Biochemist: An exposed β-strand offers backbone groups that need hydrogen-bond partners, beside greasy side chains that need cover from water. How does a small binder satisfy both? Our target is a putative cell morphology protein from Cellvibrionaceae.

Target: MAFSNNHTLISRGTRLVGDLHFSGDLQLEGQIEGNIFAEASKDAKLVIADTGLIKGEIHVPVVVVNGRVEGNIHAAKHLELAKKAWVTGTVHYNVIEIVNGAKINGSLVNTNAADKSTTQDPVKSPEPTKLQGLSNS

Starting minibinder: PRIEAERKFDFNGNPILVRVFRLSETSYRFDVYINGRFIPIFKPDKKGTYILYFEEGAQPIKFSGDILYAVMDVAEELLEEIQ

Predicted structure:
């Protein structure tokens, strides 16, 4: 139904150890040591606030990083690295938006070449984040 | 579409080519080649945002964040050049 999206907040001062499975929107201001998985049937979104920290693997279709990630990111649909983002590890992207100031200490891979991830071998159409502008001539 | 400007450089032994195309008054496309491997980059507006996307059918390309930031620095210089 319209916007009964789950909204999960892990506030500053909260530290979670273990794997997290969520749906809807998750905003992380605290710390997670473990892996994060979204329900595959939804456009789940993870936002890591500037105070947020994740140590582990992220498997979430839409990710916005404005804090710190130590581990690998698998963002099947869209990844944004905002101004305060600091990622140590490998970023697997289909579309990645990078704001000046973001830092990547590691590598970028422009496909979901995850070894063990059961991505549905996504023959993704190469739709960039296309607001009409890409073909406006 | 015309190449507005381009630059070749080497970063840590990786030959890099950046070509800029103007799409509108505020938006640009950068055709970037890292070791000859093509990475399309879109800049939708005057903000400091760059968008990299995967072309369907292309082989995976792995590159370091350091290379990306060298490319973005050059892209900003090219944008200043064509202003």
């Amino acid at each position: 139904m319209a916007f009964s999206n789950n909204h999960t907040l892990i506030s500053r001062g909260t530290r979670l150890v273990g794997d997290l499975h969520f749906s809807g929107d998750l905003q992380l201001e605290g710390q997670i040591e473990g892996n994060i998985f979204a329900e595959a049937s939804k456009d789940a979104k993870l936002v890591i606030a500037d105070t947020g920290l994740i140590k582990g693997e992220i498997h979430v279709p839409v990710v916005v990083v404005n804090g710190r990630v130590e581990g690998n990111i698998h963002a099947a649909k869209h990844l944004e690295l905002a101004k305060k983002a600091w990622v140590t590890g490998t970023v697997h992207y289909n579309v990645i938006e990078i704001v000046n100031g973001a830092k990547i200490n590691g590598s970028l891979v422009n496909t979901n070449a995850a070894d063990k991830s059961t991505t549905q071998d996504p023959v993704k159409s190469p739709e960039p984040t296309k607001l009409q502008g890409l073909s406006n001539s | 579409p015309r190449i507005e400007a381009e630059r070749k450089f080497d970063f840590n032994g990786n030959p890099i080519l950046v070509r800029v195309f103007r799409l509108s008054e505020t938006s640009y496309r950068f055709d970037v080649y890292i070791n000859g491997r093509f990475i399309p980059i879109f800049k939708p507006d005057k903000k400091g945002t760059y968008i990299l996307y995967f072309e369907e059918g292309a082989q995976p390309i792995k590159f370091s964040g350091d290379i990306l930031y060298a490319v973005m620095d050059v892209a900003e210089e090219l944008l200043e050049e064509i202003q």

Structural biologist: Every structure and binding outcome here is computed, not measured. Two binder strands pair with the target's backbone, one along target residues 94 to 100, the other along 106 to 110. Binder Leu52, Phe63 and Leu68 cover hydrophobic side chains there. All swaps are in the binder, and each mutant is compared with the running best, initially the starting design.

Biochemist: What happens to binding with L23Y+Q59F+F63M?

Structural biologist: Predicted binding decreases sharply. Met63 keeps the backbone hydrogen bond to target Leu108 but loses the ring's packing against it. The pose shifts, and binder Tyr69 leaves target Ile104. Position 23 makes no steady contact and 59 only grazes the target, so I suspect the lost ring, though it isn't tested alone.

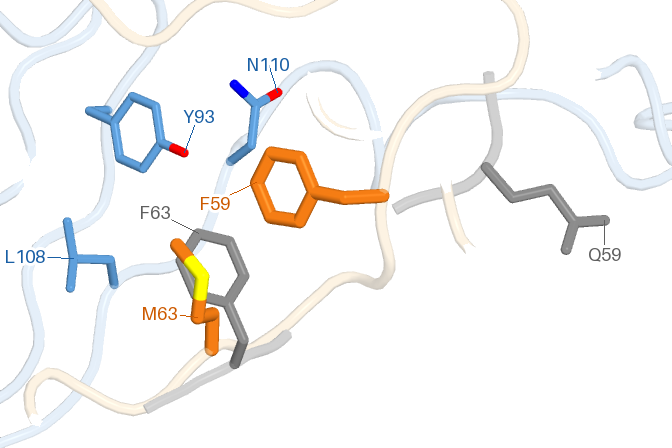
F63M+Q59F near target Tyr93, Leu108 and Asn110, with the old binder overlaid on the new pose, old side chains gray, new ones orange and target residues blue. Dashes in these pictures mark polar contacts in a single prediction; the description keeps to bonds found in a majority of the models.

Biochemist: Does I51V+K62M+F63G tighten or loosen the complex?

Structural biologist: It greatly loosens the modelled complex. Ile51 lies against target Glu97, Lys62 against Ser107 and Val109, and Phe63 against Leu108. Glycine removes that ring and generally destabilizes strands, but the mutant can't be placed reliably, so its contacts are unknown.

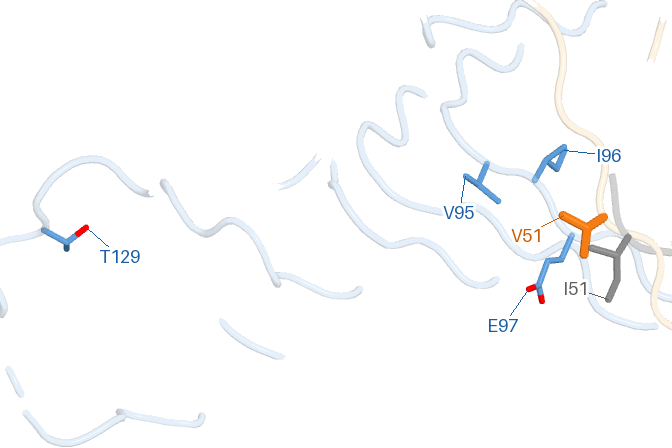
I51V with target Val95, Ile96, Glu97 and Thr129.

Biochemist: What is the net effect of A58T?

Structural biologist: A predicted gain in binding, so this becomes the running best. The pose shifts, yet neither alanine nor threonine in this loop touches the target steadily. The contacts don't explain the gain.

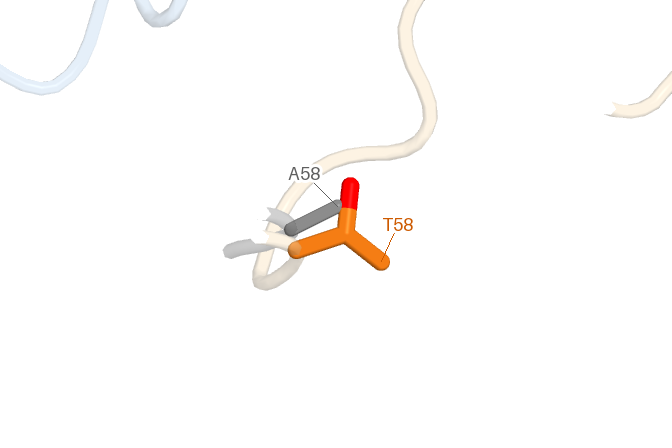
A58T, with no target residue close enough to draw.

Biochemist: Suppose I introduce F54I next?

Structural biologist: Predicted binding falls steeply. Loop residue Phe54 makes a backbone hydrogen bond with target Asn94 and rests against it, Asn110, Thr111 and Asn112. Isoleucine merely brushes target Tyr93 and Asn110, while binder Tyr69 loses its packing. Perhaps the β-branched shape fits this loop poorly.

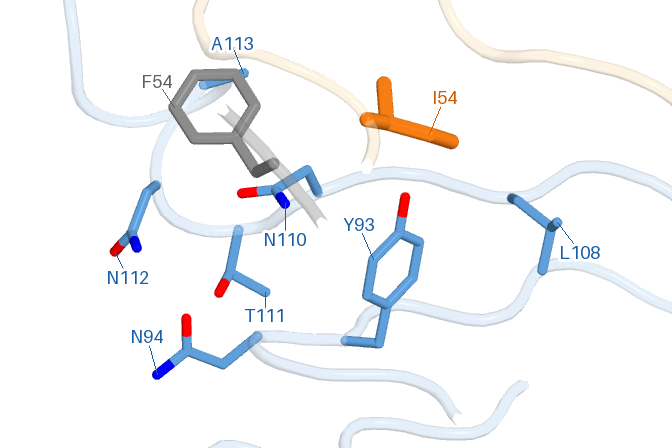
F54I among target residues including Tyr93, Asn94, Asn110 and Asn112.

Biochemist: Is the complex tighter or looser with Y50F+Y53F+F63Y?

Structural biologist: Much looser in the prediction, with no trustworthy pose. Beforehand, Tyr50 pairs with target Ile98 through its backbone, Tyr53 skims the same strand, and Phe63 covers target Leu108. A hydroxyl at 63 might be costly to bury, but two other hydroxyls disappear simultaneously.

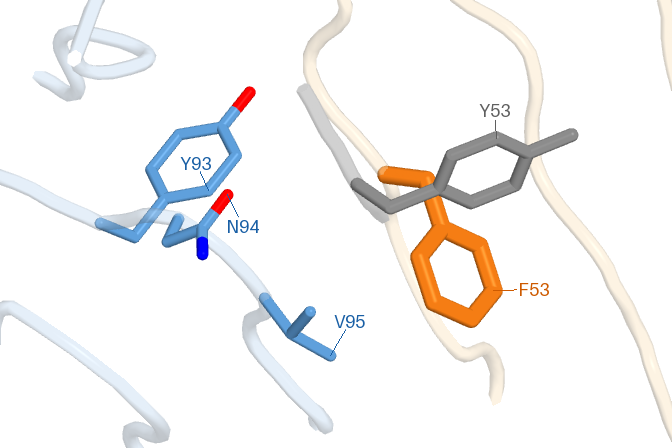
Y53F laid onto the earlier pose, beside target Tyr93, Asn94 and Val95.

Biochemist: What does G65A do on balance?

Structural biologist: It gives a computed gain and joins the running best. This helix position keeps its backbone hydrogen bond to target Gly106, and the new methyl meets target Ile104. Binder Leu68 and Tyr69 lose some packing as the pose shifts. The added hydrophobic contact, or alanine's preference for helices, may outweigh that.

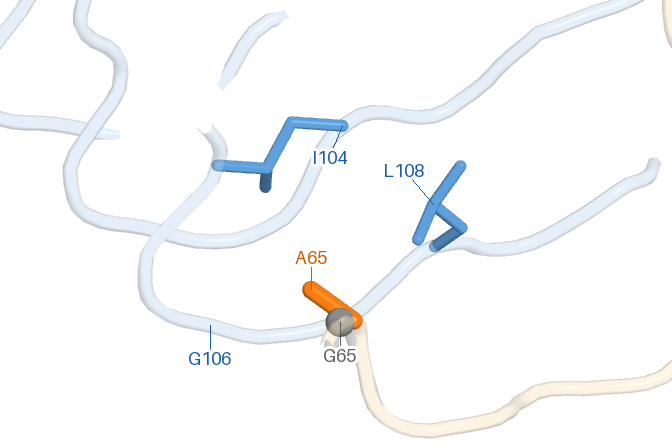
G65A by target Ile104, Gly106 and Leu108, with the old binder overlaid on the new pose.

Biochemist: How does binding respond to P44F?

Structural biologist: It is predicted to drop greatly. Neither residue holds a target contact, so contacts offer no explanation. Proline may help shape this binder loop.

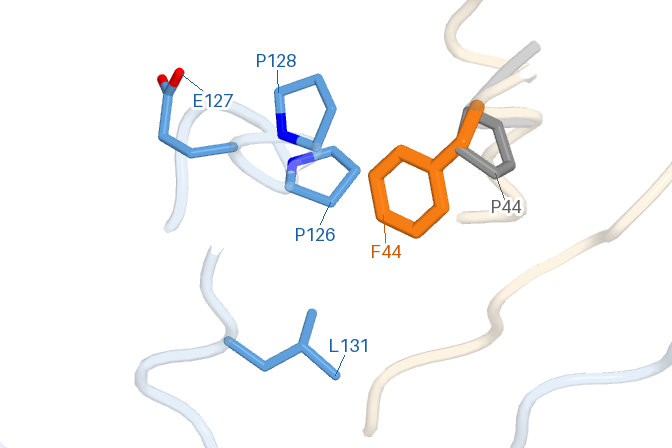
P44F near target Pro126, Glu127, Pro128 and Leu131, with the old binder overlaid on the new pose.

Biochemist: Does K43F+P44R+E56S tighten or loosen things?

Structural biologist: It loosens the modelled complex. None of these positions engages the target steadily, before or after. In the shifted pose, binder Tyr53 gains target Pro128 while binder Thr49 loses target Glu97. I can't single out one swap.

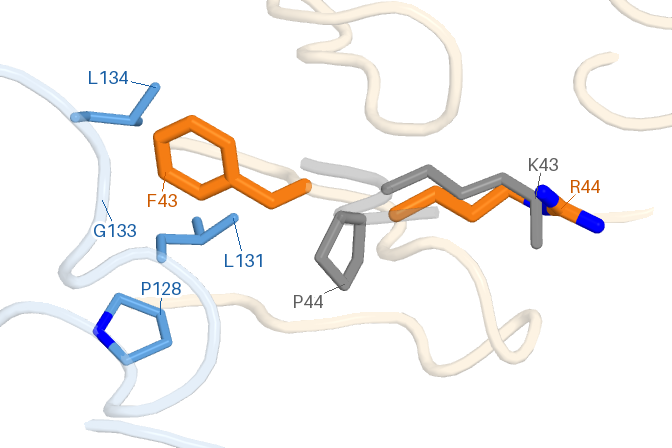
K43F+P44R with target Pro128, Leu131, Gly133 and Leu134.

Biochemist: And the net effect of S27W?

Structural biologist: A loss in predicted binding. Like serine, the bulky indole finds no lasting target partner from this loop, and the cause is unclear.

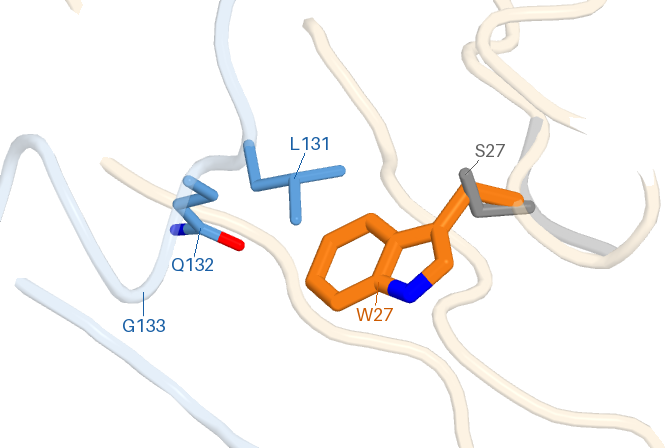
S27W near target Leu131, Gln132 and Gly133, with the old binder overlaid on the new pose.

Biochemist: What happens with K43S?

Structural biologist: Expected binding decreases. The pose moves, though neither residue has a steady target contact. Serine might support this binder strand less well, but that is conjecture.

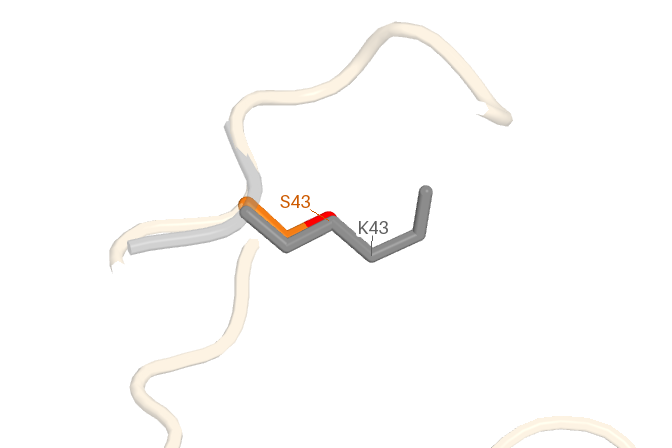
K43S, with no target residue within drawing range.

Biochemist: Tighter or looser with Q59L+A65G+E76D?

Structural biologist: Looser, in the model. Position 59 still grazes target Asn110, and 76 has no steady contact. Gly65 gives up the packing on target Ile104, which fits the earlier benefit of alanine. However, binder Gly48 also loses its backbone bond to target Asn100, while binder Thr49 and Leu68 gain packing, so several things change together.

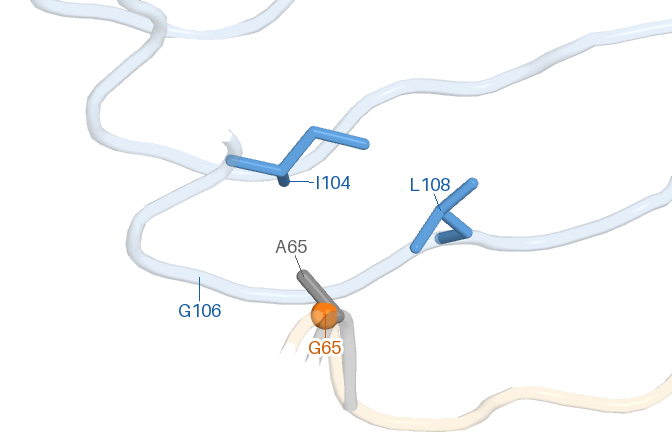
A65G by target Ile104, Gly106 and Leu108, with the old binder overlaid on the new pose.

Biochemist: What is the net result of F54P+E55D+K62E?

Structural biologist: A predicted gain, and all three enter the running best. Proline, lacking an amide hydrogen, loses the backbone bond to target Asn94 but nestles against Asn94 and Asn112. Asp55 adds a backbone hydrogen bond to target Asn112, and Glu62 lies against target Ser107 and Val109 as lysine does. Binder Tyr53 gains a backbone bond to target Asn110 as Ile61 loses one, and binder Pro60 and Leu68 regain packing. Proline may set the loop in a shape that suits these asparagines, but no swap earns the credit alone.

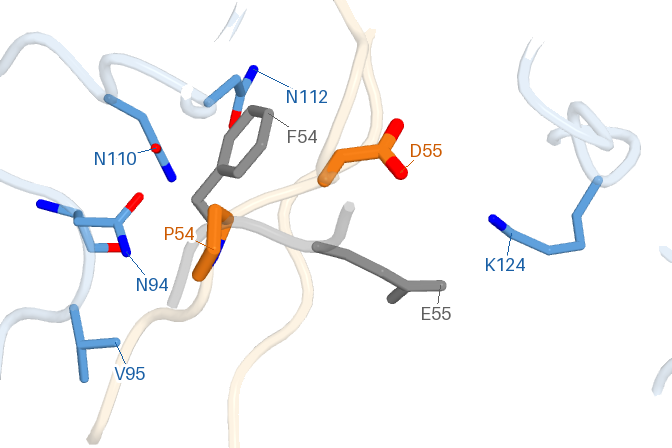
F54P+E55D near target Asn94, Asn110 and Asn112, with the old binder overlaid on the new pose.

Biochemist: What if I introduce R29Y?

Structural biologist: Predicted binding stays about level, so the running best stands. Arginine on this strand has no steady target contact, and tyrosine only brushes target Ser125. Binder Glu56 picks up target Ala114, apparently to little effect.

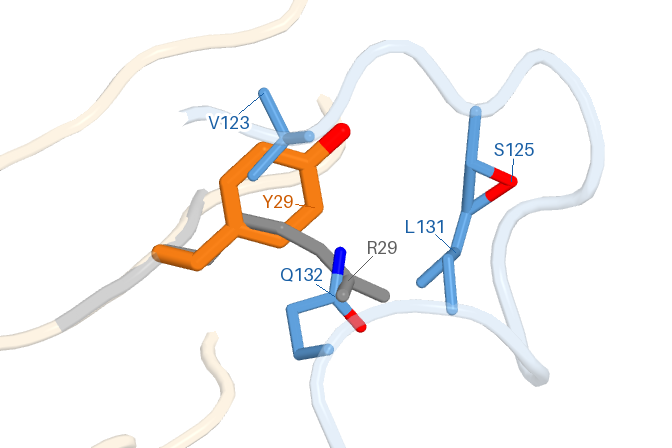
R29Y near target Val123, Ser125, Leu131 and Gln132, with the old binder overlaid on the new pose.

Biochemist: Does R19M+Y33W+E56Q tighten or loosen the complex?

Structural biologist: It loosens the modelled complex substantially. Strand positions 19 and 33 remain without steady contacts, and 56 still skims target Asn112. Yet binder Pro60 loses target Thr111, and binder Leu68 loses target Ile98, suggesting an indirect effect through the binder's fold.

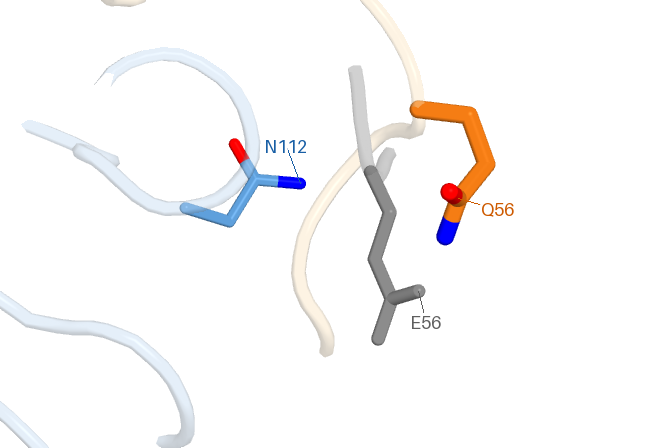
E56Q beside target Asn112.

Biochemist: What is the net effect of R19E alone?

Structural biologist: A computed loss in binding. Neither residue holds the target, but the pose shifts and binder Leu68 again leaves target Ile98. Reversing the charge might disturb interactions within the binder.

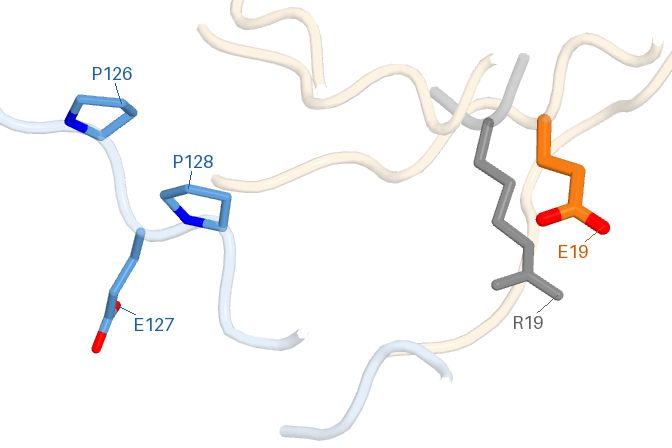
R19E with target Pro126, Glu127 and Pro128.

Biochemist: What happens to binding with Y33E+Y50W+F63D?

Structural biologist: It is predicted to fall sharply. Position 33 still has no steady contact, and Trp50 keeps the backbone bond to target Ile98. Asp63 keeps its bond to target Leu108 but no longer covers the side chain. Binder Thr49, Leu68 and Tyr69 lose contacts too, although Glu62 gains a hydrogen bond to target Ser107. A carboxylate beside leucine is a plausible culprit, but isn't isolated.

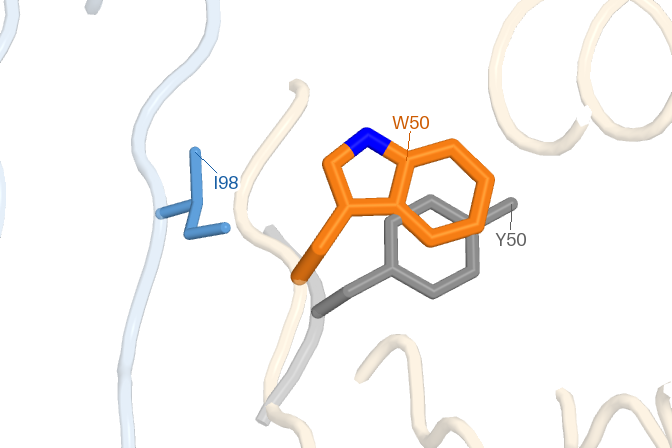
Y50W beside target Ile98.

Biochemist: Which design is best overall?

Structural biologist: The one carrying F54P+E55D+A58T+K62E+G65A. Its interface is confidently modelled, and its predicted binding is far better than the starting design's.

Final sequence: PRIEAERKFDFNGNPILVRVFRLSETSYRFDVYINGRFIPIFKPDKKGTYILYPDEGTQPIEFSADILYAVMDVAEELLEEIQ

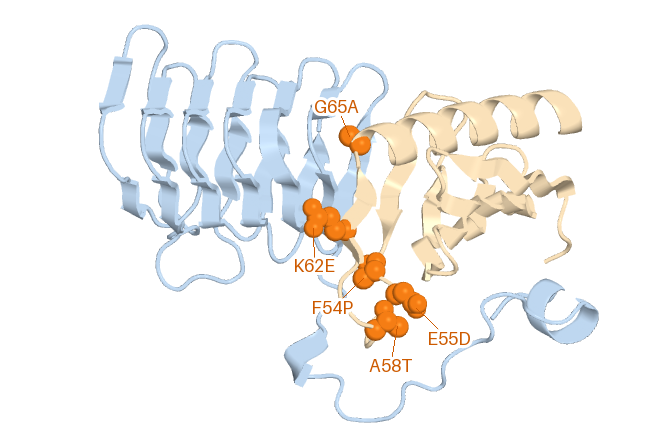
The final complex, with the target pale blue, the binder pale orange and side chains that differ from the start as orange spheres.

Biochemist: So what does this target want from a binder?

Structural biologist: The predictions favor backbone pairing with hydrophobic cover. Binder Gly48, Tyr50 and Leu52 pair with target Asn100, Ile98 and Ile96, while binder Ile61, Phe63 and Ala65 pair with target Asn110, Leu108 and Gly106. Cover comes from leucine at 52 against target Tyr93 and Ile96, phenylalanine at 63 against Leu108, a small methyl at 65 against Ile104, and leucine at 68 against Ile98 and Leu108.

At the polar end, they favor a loop with Pro54 against target Asn94 and Asn112, and binder Asp55, Gly57, Thr58 and Gln59 hydrogen-bonding to Asn112, mostly through backbone.

They disfavor isoleucine at 54 and glycine at 65. Every mutant replacing Phe63 fares far worse, though always alongside other swaps. They also favor keeping binder Arg19, Ser27, Lys43 and Pro44: a position without a steady target contact isn't necessarily free to change.